The surface covered by the binder lay on a PID domain-containing protein from Hemiptera. It took in a loop bearing a tryptophan, a stretch offering both aliphatic side chains and backbone hydrogen-bonding groups, parts of the neighbouring strands and one side of a helix. The starting design was a 63-residue minibinder that laid two helices across this surface.

Target sequence: MCETSASVDKPKELLPQSFNVKYLGHRESKGLWGIKNTRRPVDAMILHAKQSTSSLVPMRIDVTRDGCTFTYNNKTKVHPIDTISYGVQDLVYTRVFSMIIVRDISDVRIEQHPFECHAFMCESKQAARQLTYCLAAAFQDYSKRVKATNNAQQKFAIDLRSPEEIQADLKVDSEA

Starting binder sequence: SRRRRERRLERLAKLLEKALRILWEALKEARRQGASEEVRQSIIKAYRQARRLAMQLALQAFQ

Predicted complex (target, then binder):
């Protein structure tokens, strides 16, 4: 039963994955979460794409446990998992996937905004759904890593041992 | 209840969202006024910590 590997290998099979998309651009998001914060930006990007004579930029999105890497025009941009606050397959344009990304503050400019809604035209609505599953797996893995780190820090943040317990622990350590 | 806890986490996460916008503007102002590198780095660190907390709270509230 435990040798069937299906449950053990499932997170590895979801990540990493790559997606070939067309980039619709990015626009300001007024918030970090929720499909309502993607409605206006996605609508605007779709309208702009329909009115534009230029072809959309081809892009590869690599989804890993550490975040997303966008590769386009021989350039890469890395977005760590802790900068991606929200991701969703659009309800109106089901081939579109969007995500809200919090900019790193070290590059702040007057015109820029801290929250950006990025949108991508996926190869199919099934690809957009698969991207959603992959990003969810990355968020889940990140949450587990953060929880393990916080538990380790909590062991040493507040020492609730009595003086007698501390002395006993110190004797054991010195005798080793 | 679970719904009440989720609403409290959502409110806290939205406060951190507001904090991120404030710290973003604070760095812009610190740069415009020529504040020291130490002050600018402190604002950057606070922003990155607030972002990390907001993401972690969202993961707990929305999963």
């Amino acid at each position: 039963m435990c040798e069937t590997s299906a449950s053990v290998d499932k997170p590895k099979e979801l990540l990493p994955q790559s997606f070939n998309v067309k980039y619709l651009g990015h626009r300001e998001s007024k918030g970090l979460w929720g499909i309502k914060n993607t409605r206006r930006p996605v609508d605007a990007m779709i309208l702009h794409a329909k009115q534009s004579t230029s072809s959309l930029v081809p892009m590869r999105i690599d989804v890993t446990r550490d975040g997303c890497t966008f590769t386009y025009n021989n350039k890469t941009k890395v977005h760590p998992i802790d900068t991606i606050s929200y991701g969703v397959q659009d309800l109106v344009y089901t081939r579109v996937f969007s995500m809200i990304i919090v900019r790193d503050i070290s590059d702040v400019r007057i015109e820029q905004h801290p929250f950006e809604c990025h949108a991508f035209m996926c190869e199919s609505k099934q690809a957009a759904r698969q991207l959603t599953y992959c990003l969810a797996a990355a968020f889940q893995d990140y949450s587990k890593r953060v929880k393990a780190t916080n538990n380790a820090q909590q062991k040493f943040a507040i020492d609730l041992r009595s003086p007698e317990e501390i002395q006993a622990d110190l004797k054991v350590d010195s005798e080793a | 209840s679970r719904r009440r806890r989720e609403r409290r986490l959502e409110r806290l996460a939205k406060l951190l969202e507001k904090a991120l916008r404030i710290l973003w503007e604070a760095l812009k102002e610190a740069r415009r006024q020529g504040a020291s590198e130490e002050v600018r780095q402190s604002i950057i660190k606070a922003y990155r910590q607030a972002r990390r907390l907001a993401m972690q709270l969202a993961l707990q509230a929305f999963q």

All structures and outcomes reported here were computed predictions and were not verified by measurement.

The first mutant carried leucine in place of Tyr47, in binder helix 2, and predicted binding suffered relative to the starting design. The tyrosine had rested against target Val102 and Ile105 and hydrogen-bonded to the backbone of Arg103. Leucine lacks both the ring and the hydroxyl, which may explain the loss, but the mutant could not be placed on the target reliably.

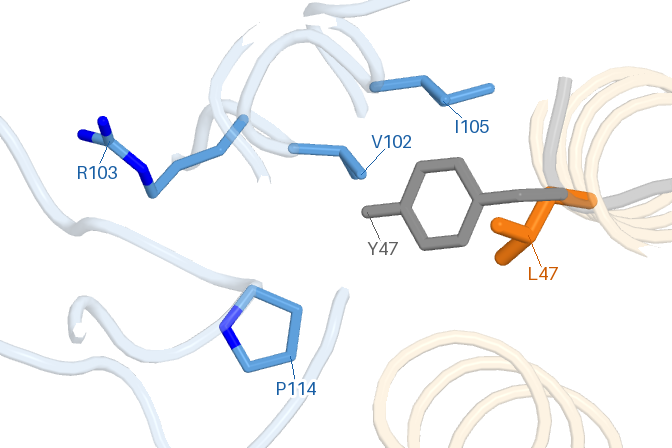
Leucine in place of Tyr47 near target Val102, Arg103, Ile105 and Pro114, with the old side chain in gray, the new one in orange and target residues in blue. In every panel, a dashed line is a polar contact in that particular model; the discussion ignores those that don't recur across predictions.

According to the prediction, the mutant with arginine in place of Leu12, in helix 1, bound much as the starting design did. The binder's pose shifted, but neither side chain kept a steady contact with the target, which probably explains why a new charge mattered so little.

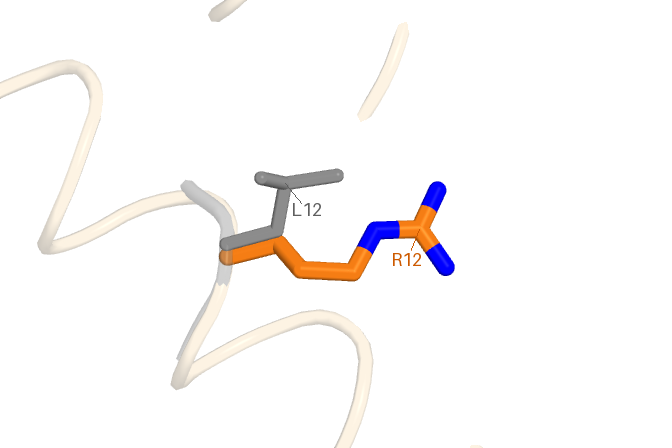
Arginine in place of Leu12, with the old binder laid onto the new pose and no target residue close enough to be drawn.

The binder bearing tyrosine in place of Leu27, in helix 1, was predicted to engage the target about as tightly as the starting design. Both side chains lay against target Ile105 and Val108. As the pose moved, binder Leu59 exchanged target Phe139 and Ser143 for Lys155, and binder Gln56 left target Val146. The site evidently had room for a ring, though with no net benefit here.

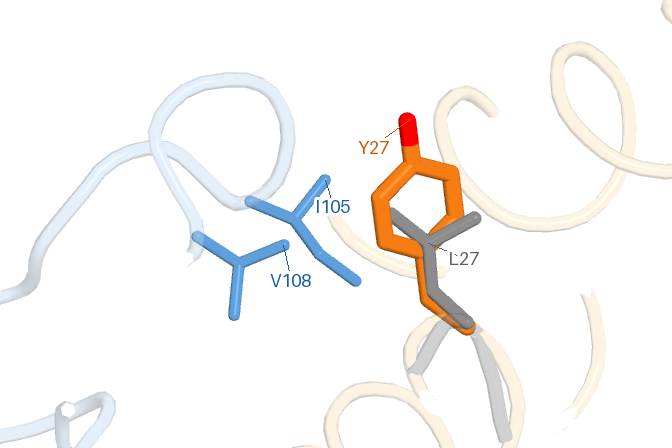
Tyrosine in place of Leu27 beside target Ile105 and Val108, with the old binder laid onto the new pose.

Once arginine was introduced in place of Met55, in helix 2, the design became a weaker binder in the model. Methionine had sat against Ser85 on a target strand, whereas the mutant yielded no trustworthy pose. One possible cause was the cost of partly burying a charged group where a neutral side chain had fitted.

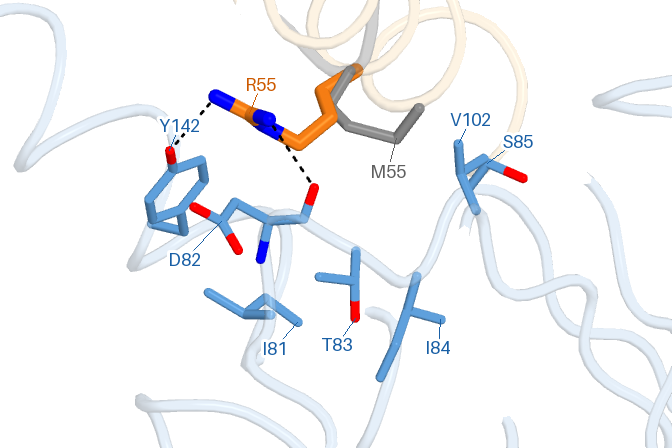
Arginine in place of Met55, with target Ile81 through Ser85, Val102 and Tyr142.

With isoleucine in place of Lys28, in helix 1, computed binding came out about equal to that of the starting design. Lysine had touched target Val108 and Ile110 and hydrogen-bonded to the Ile110 backbone. In a shifted pose, isoleucine retained only Val108, and binder Gln56 lost target Val146. The lysine's hydrogen bond therefore appeared dispensable, as is common for bonds that compete with water.

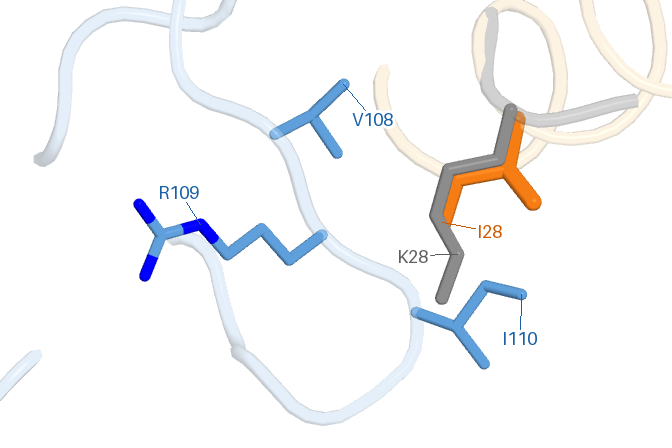
Isoleucine in place of Lys28 near target Val108, Arg109 and Ile110, with the old binder laid onto the new pose.

Relative to the starting design, valine in place of Tyr47 seemed to disfavor complex formation in the model. No dependable pose emerged. Valine is short, is a poor helix former and has no side-chain hydrogen-bonding group, so it probably could not reproduce the tyrosine's contacts with target Val102, Arg103 and Ile105.

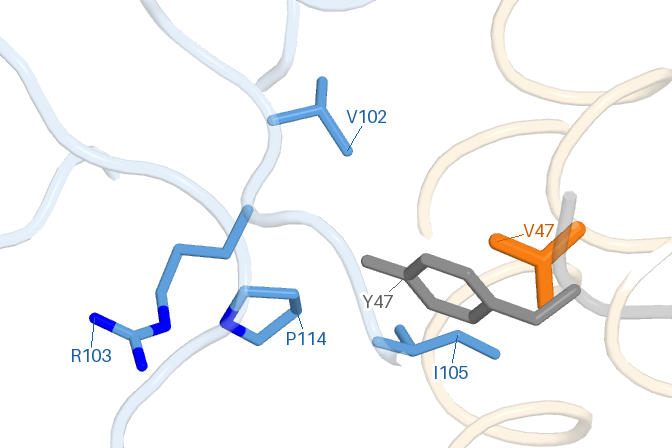
Valine in place of Tyr47, with target Val102, Arg103, Ile105 and Pro114.

In the case of isoleucine in place of Tyr47, predicted binding suffered severely. The binder's position was again uncertain, so contacts could not explain why this loss exceeded those with leucine and valine. Together, the three aliphatic replacements suggested that hydrophobicity alone was insufficient here, although they did not separate the role of the ring from that of the hydroxyl.

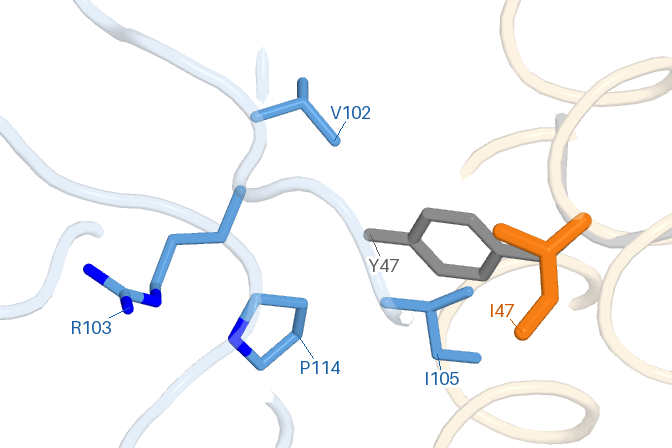
Isoleucine in place of Tyr47 near target Val102, Arg103, Ile105 and Pro114, with the mutant laid onto the earlier design's pose.

The prediction had the mutant with arginine in place of Lys28 binding about as well as the starting design. In an altered pose, arginine gave up packing against target Ile110, kept the Val108 contact and the bond to the Ile110 backbone, and added a bond to the Arg109 backbone. As with isoleucine at this position, a change in hydrogen bonding seemed to count for little.

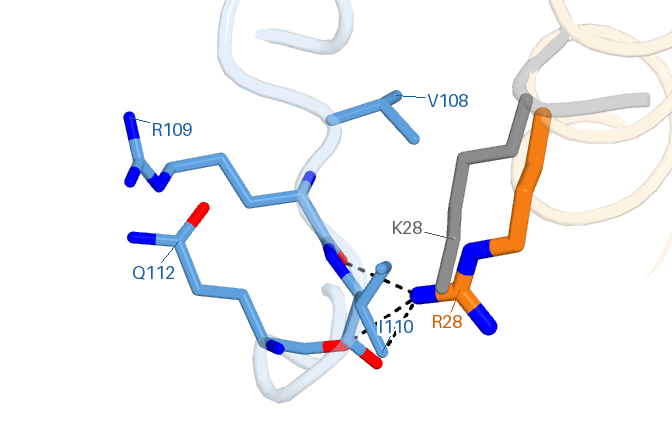
Arginine in place of Lys28 near target Val108, Arg109, Ile110 and Gln112, with the old binder laid onto the new pose.

The binder bearing phenylalanine in place of Leu20, in helix 1, was predicted to engage the target less tightly than the starting design. Leucine had met only target Phe115, while the ring also reached Leu32 and Val102. The pose shifted, with binder Tyr47 gaining target Pro114 and binder Gln56 losing target Val146. The extra contacts may have reflected crowding by a rigid ring more than a better fit.

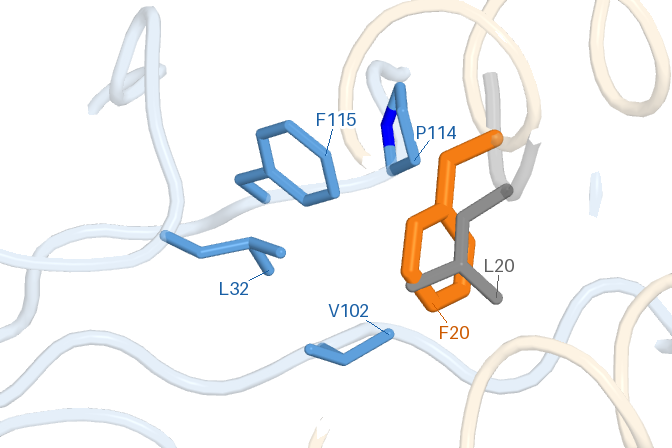
Phenylalanine in place of Leu20, with target Leu32, Val102, Pro114 and Phe115.

Once glutamine stood in place of Lys14, in helix 1, the modelled binder was neither appreciably tighter nor weaker. Lysine had been close to the like charge of target Lys36, and glutamine made no lasting contact. Any repulsion relieved was presumably small, since flexible lysines can move apart.

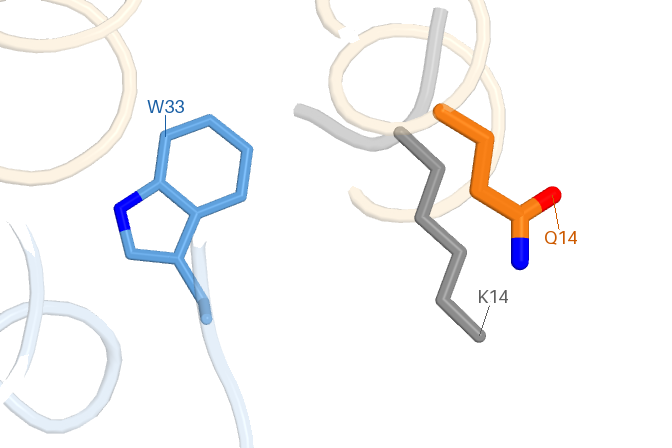
Glutamine in place of Lys14, with target Trp33.

With methionine in place of Leu20, predicted binding came out roughly level with the starting design. Methionine preserved the contact with target Phe115. The pose changed, bringing binder Tyr47 onto target Pro114 and parting binder Gln56 and Leu59 from target Val146 and Ser143, respectively. Similar changes had accompanied phenylalanine, so the difference between the two mutants may have lain in methionine's slimmer, more adaptable shape.

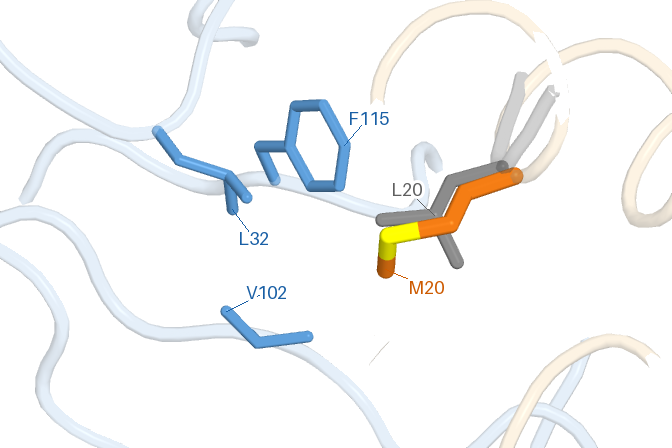
Methionine in place of Leu20 near target Leu32, Val102 and Phe115, with the old binder laid onto the new pose.

Relative to the starting design, valine in place of Arg31, in helix 1, seemed to leave modelled complex formation unaffected. Arginine had leaned on target Val108 and hydrogen-bonded to the backbones of Ser106 and Val108, whereas valine simply touched Arg109. Either those bonds contributed little or the new contact offset their loss.

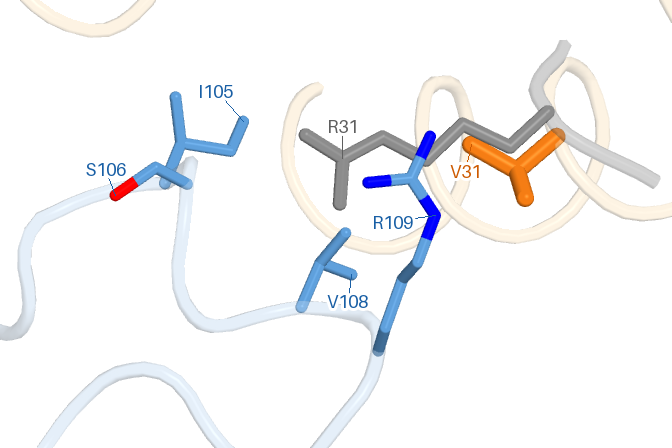
Valine in place of Arg31, with target Ile105, Ser106, Val108 and Arg109.

In the case of alanine in place of Leu59, in helix 2, predicted binding improved. Leucine had lain against Phe139, Tyr142 and Ser143 on the target helix, and alanine kept the latter two. A small, helix-favoring residue may have let the binder settle more comfortably against that helix. This mutant replaced the starting design as the best design so far.

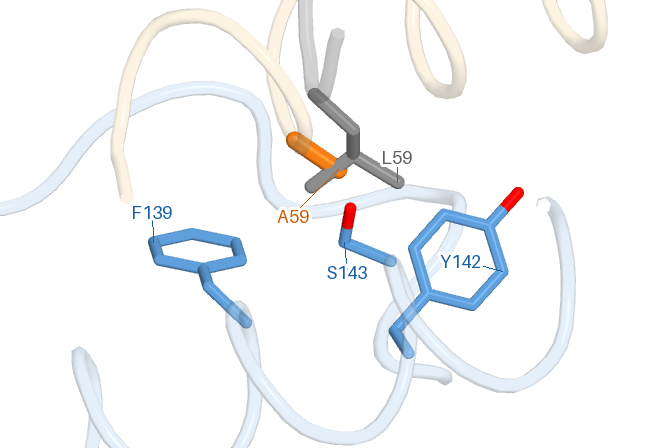
Alanine in place of Leu59 near target Phe139, Tyr142 and Ser143, with the old binder laid onto the new pose.

According to the prediction, the mutant with tyrosine in place of the new Ala59 bound worse than the best design so far. Tyrosine reached target Phe139 and kept Ser143 but lost Tyr142. Elsewhere, binder Arg31 gained packing with target Val108, and binder Phe62 with target Trp33. Both leucine and tyrosine had thus fared worse than alanine, consistent with limited room, and Ala59 was retained.

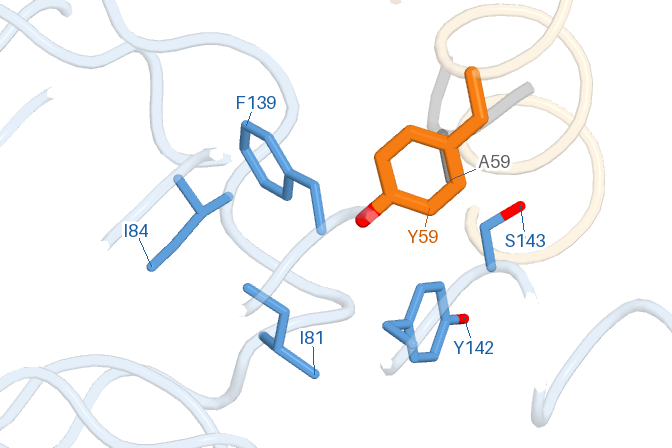
Tyrosine in place of Ala59, with target Ile81, Ile84, Phe139, Tyr142 and Ser143.

The binder bearing phenylalanine in place of Leu27 was predicted to engage the target more tightly than the best design so far. The partners remained target Ile105 and Val108, while a salt bridge that binder Arg51 had made with target Asp104 disappeared. The broader ring may have covered the two aliphatic side chains better. Tyrosine had brought no gain here, perhaps because of its polar hydroxyl or because it was tested alongside Leu59. Phe27 was carried forward with Ala59.

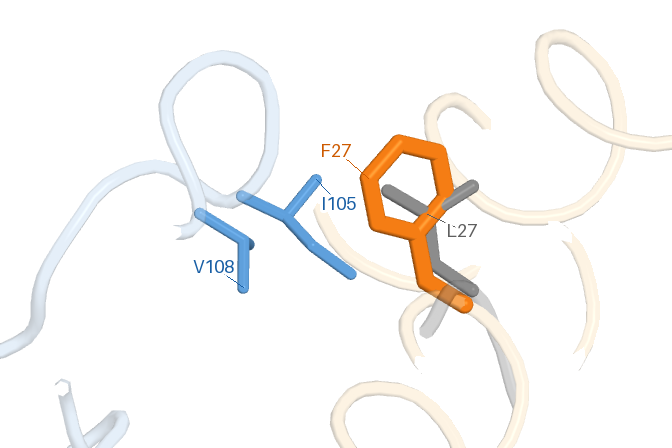
Phenylalanine in place of Leu27, with target Ile105 and Val108.

Once tryptophan was introduced in place of Arg21, in helix 1, the design became a weaker predicted binder than the best design so far. Arginine had rested on target Phe115 and hydrogen-bonded to the Lys30 backbone. Tryptophan lost that bond and spread across target Glu28, His113, Pro114 and Phe115. Its bulk may have been ill suited to this partly polar patch.

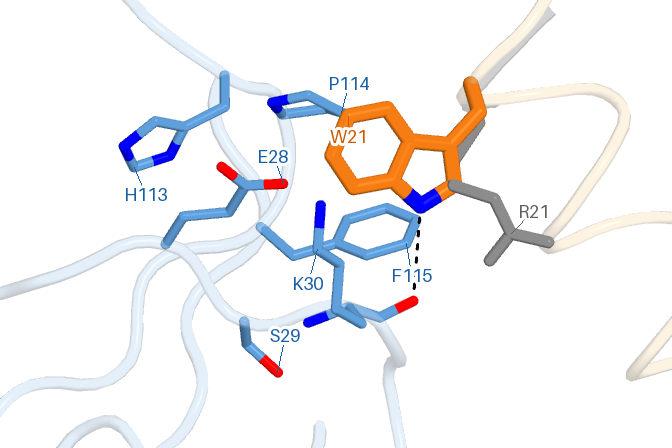
Tryptophan in place of Arg21, with target Glu28 through Lys30 and His113 through Phe115.

With tyrosine in place of Phe62, at the end of helix 2, computed binding came out stronger than for the best design so far. Phenylalanine had packed against target Trp33, which tyrosine only grazed, so the contacts did not explain the gain. Tyr62 was carried forward with Phe27 and Ala59.

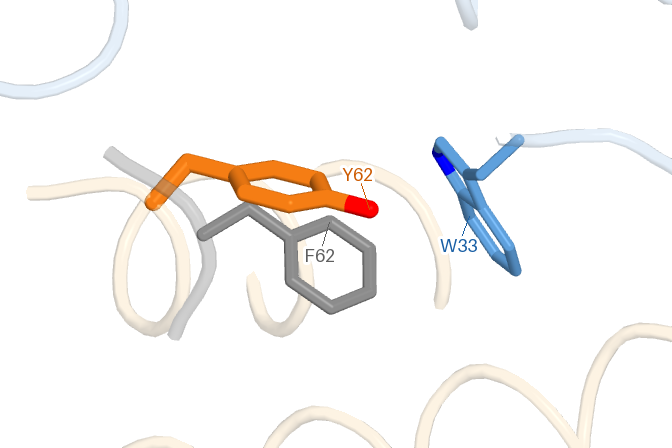
Tyrosine in place of Phe62, with target Trp33.

Relative to the best design so far, glutamate in place of Arg21 seemed to leave predicted complex formation about unchanged. Glutamate stayed against target Phe115 and hydrogen-bonded to His113 instead of the Lys30 backbone. Binder Tyr62 gained target Gln140, while binder Glu17 lost target Phe115. Set beside the tryptophan result, this suggested that a flexible, hydrogen-bonding side chain mattered more than the sign of its charge. Arg21 was retained.

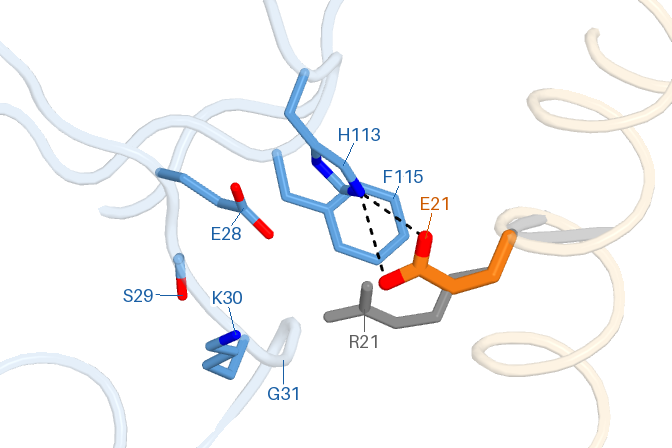
Glutamate in place of Arg21, with target Glu28 through Gly31, His113 and Phe115.

The best design overall combined phenylalanine in place of Leu27, alanine in place of Leu59 and tyrosine in place of Phe62. It was predicted to bind far better than the starting design, and its interface was modelled with confidence.

Final binder sequence: SRRRRERRLERLAKLLEKALRILWEAFKEARRQGASEEVRQSIIKAYRQARRLAMQLAAQAYQ

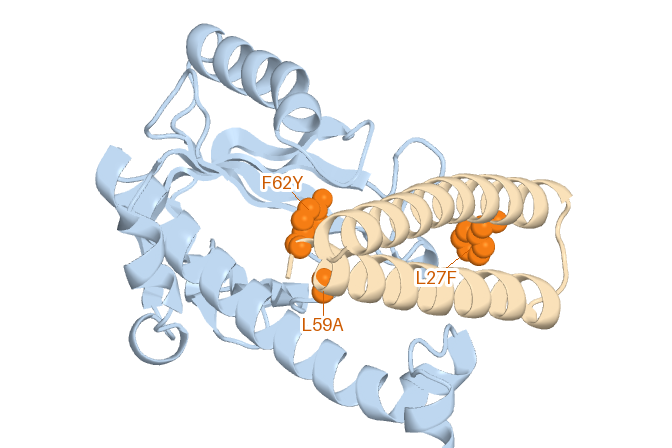
The whole final complex, with the target in pale blue, the binder in pale orange and the side chains that differ from the start as orange spheres.

Taken together, the predictions favored a binder whose first helix presented a hydrophobic face. Phe27 lay on target Ile105, and Trp24, which was never varied, lay among target Ile105, Val108, Ile110 and Pro114. Beside target Phe115, binder position 20 accepted leucine or methionine, and position 21 a flexible polar residue of either charge. Binder Glu17 bonded to the backbone of target Leu32, and binder Ala13 and Ala58 met target Trp33, though these positions were also untested. The substitutions at binder positions 12, 14, 28 and 31 made little difference.

On the second helix, the predictions favored tyrosine at position 47, where it combined packing against target Ile105 with a bond to the Arg103 backbone, next to an untested salt bridge from binder Arg48 to target Asp104. They also preferred neutral methionine at 55, small alanine at 59 and, for unclear reasons, tyrosine at 62. The choices to avoid were aliphatic residues at 47, arginine at 55, and bulky rings at 20, 21 and 59, where predicted binding weakened even as new contacts appeared.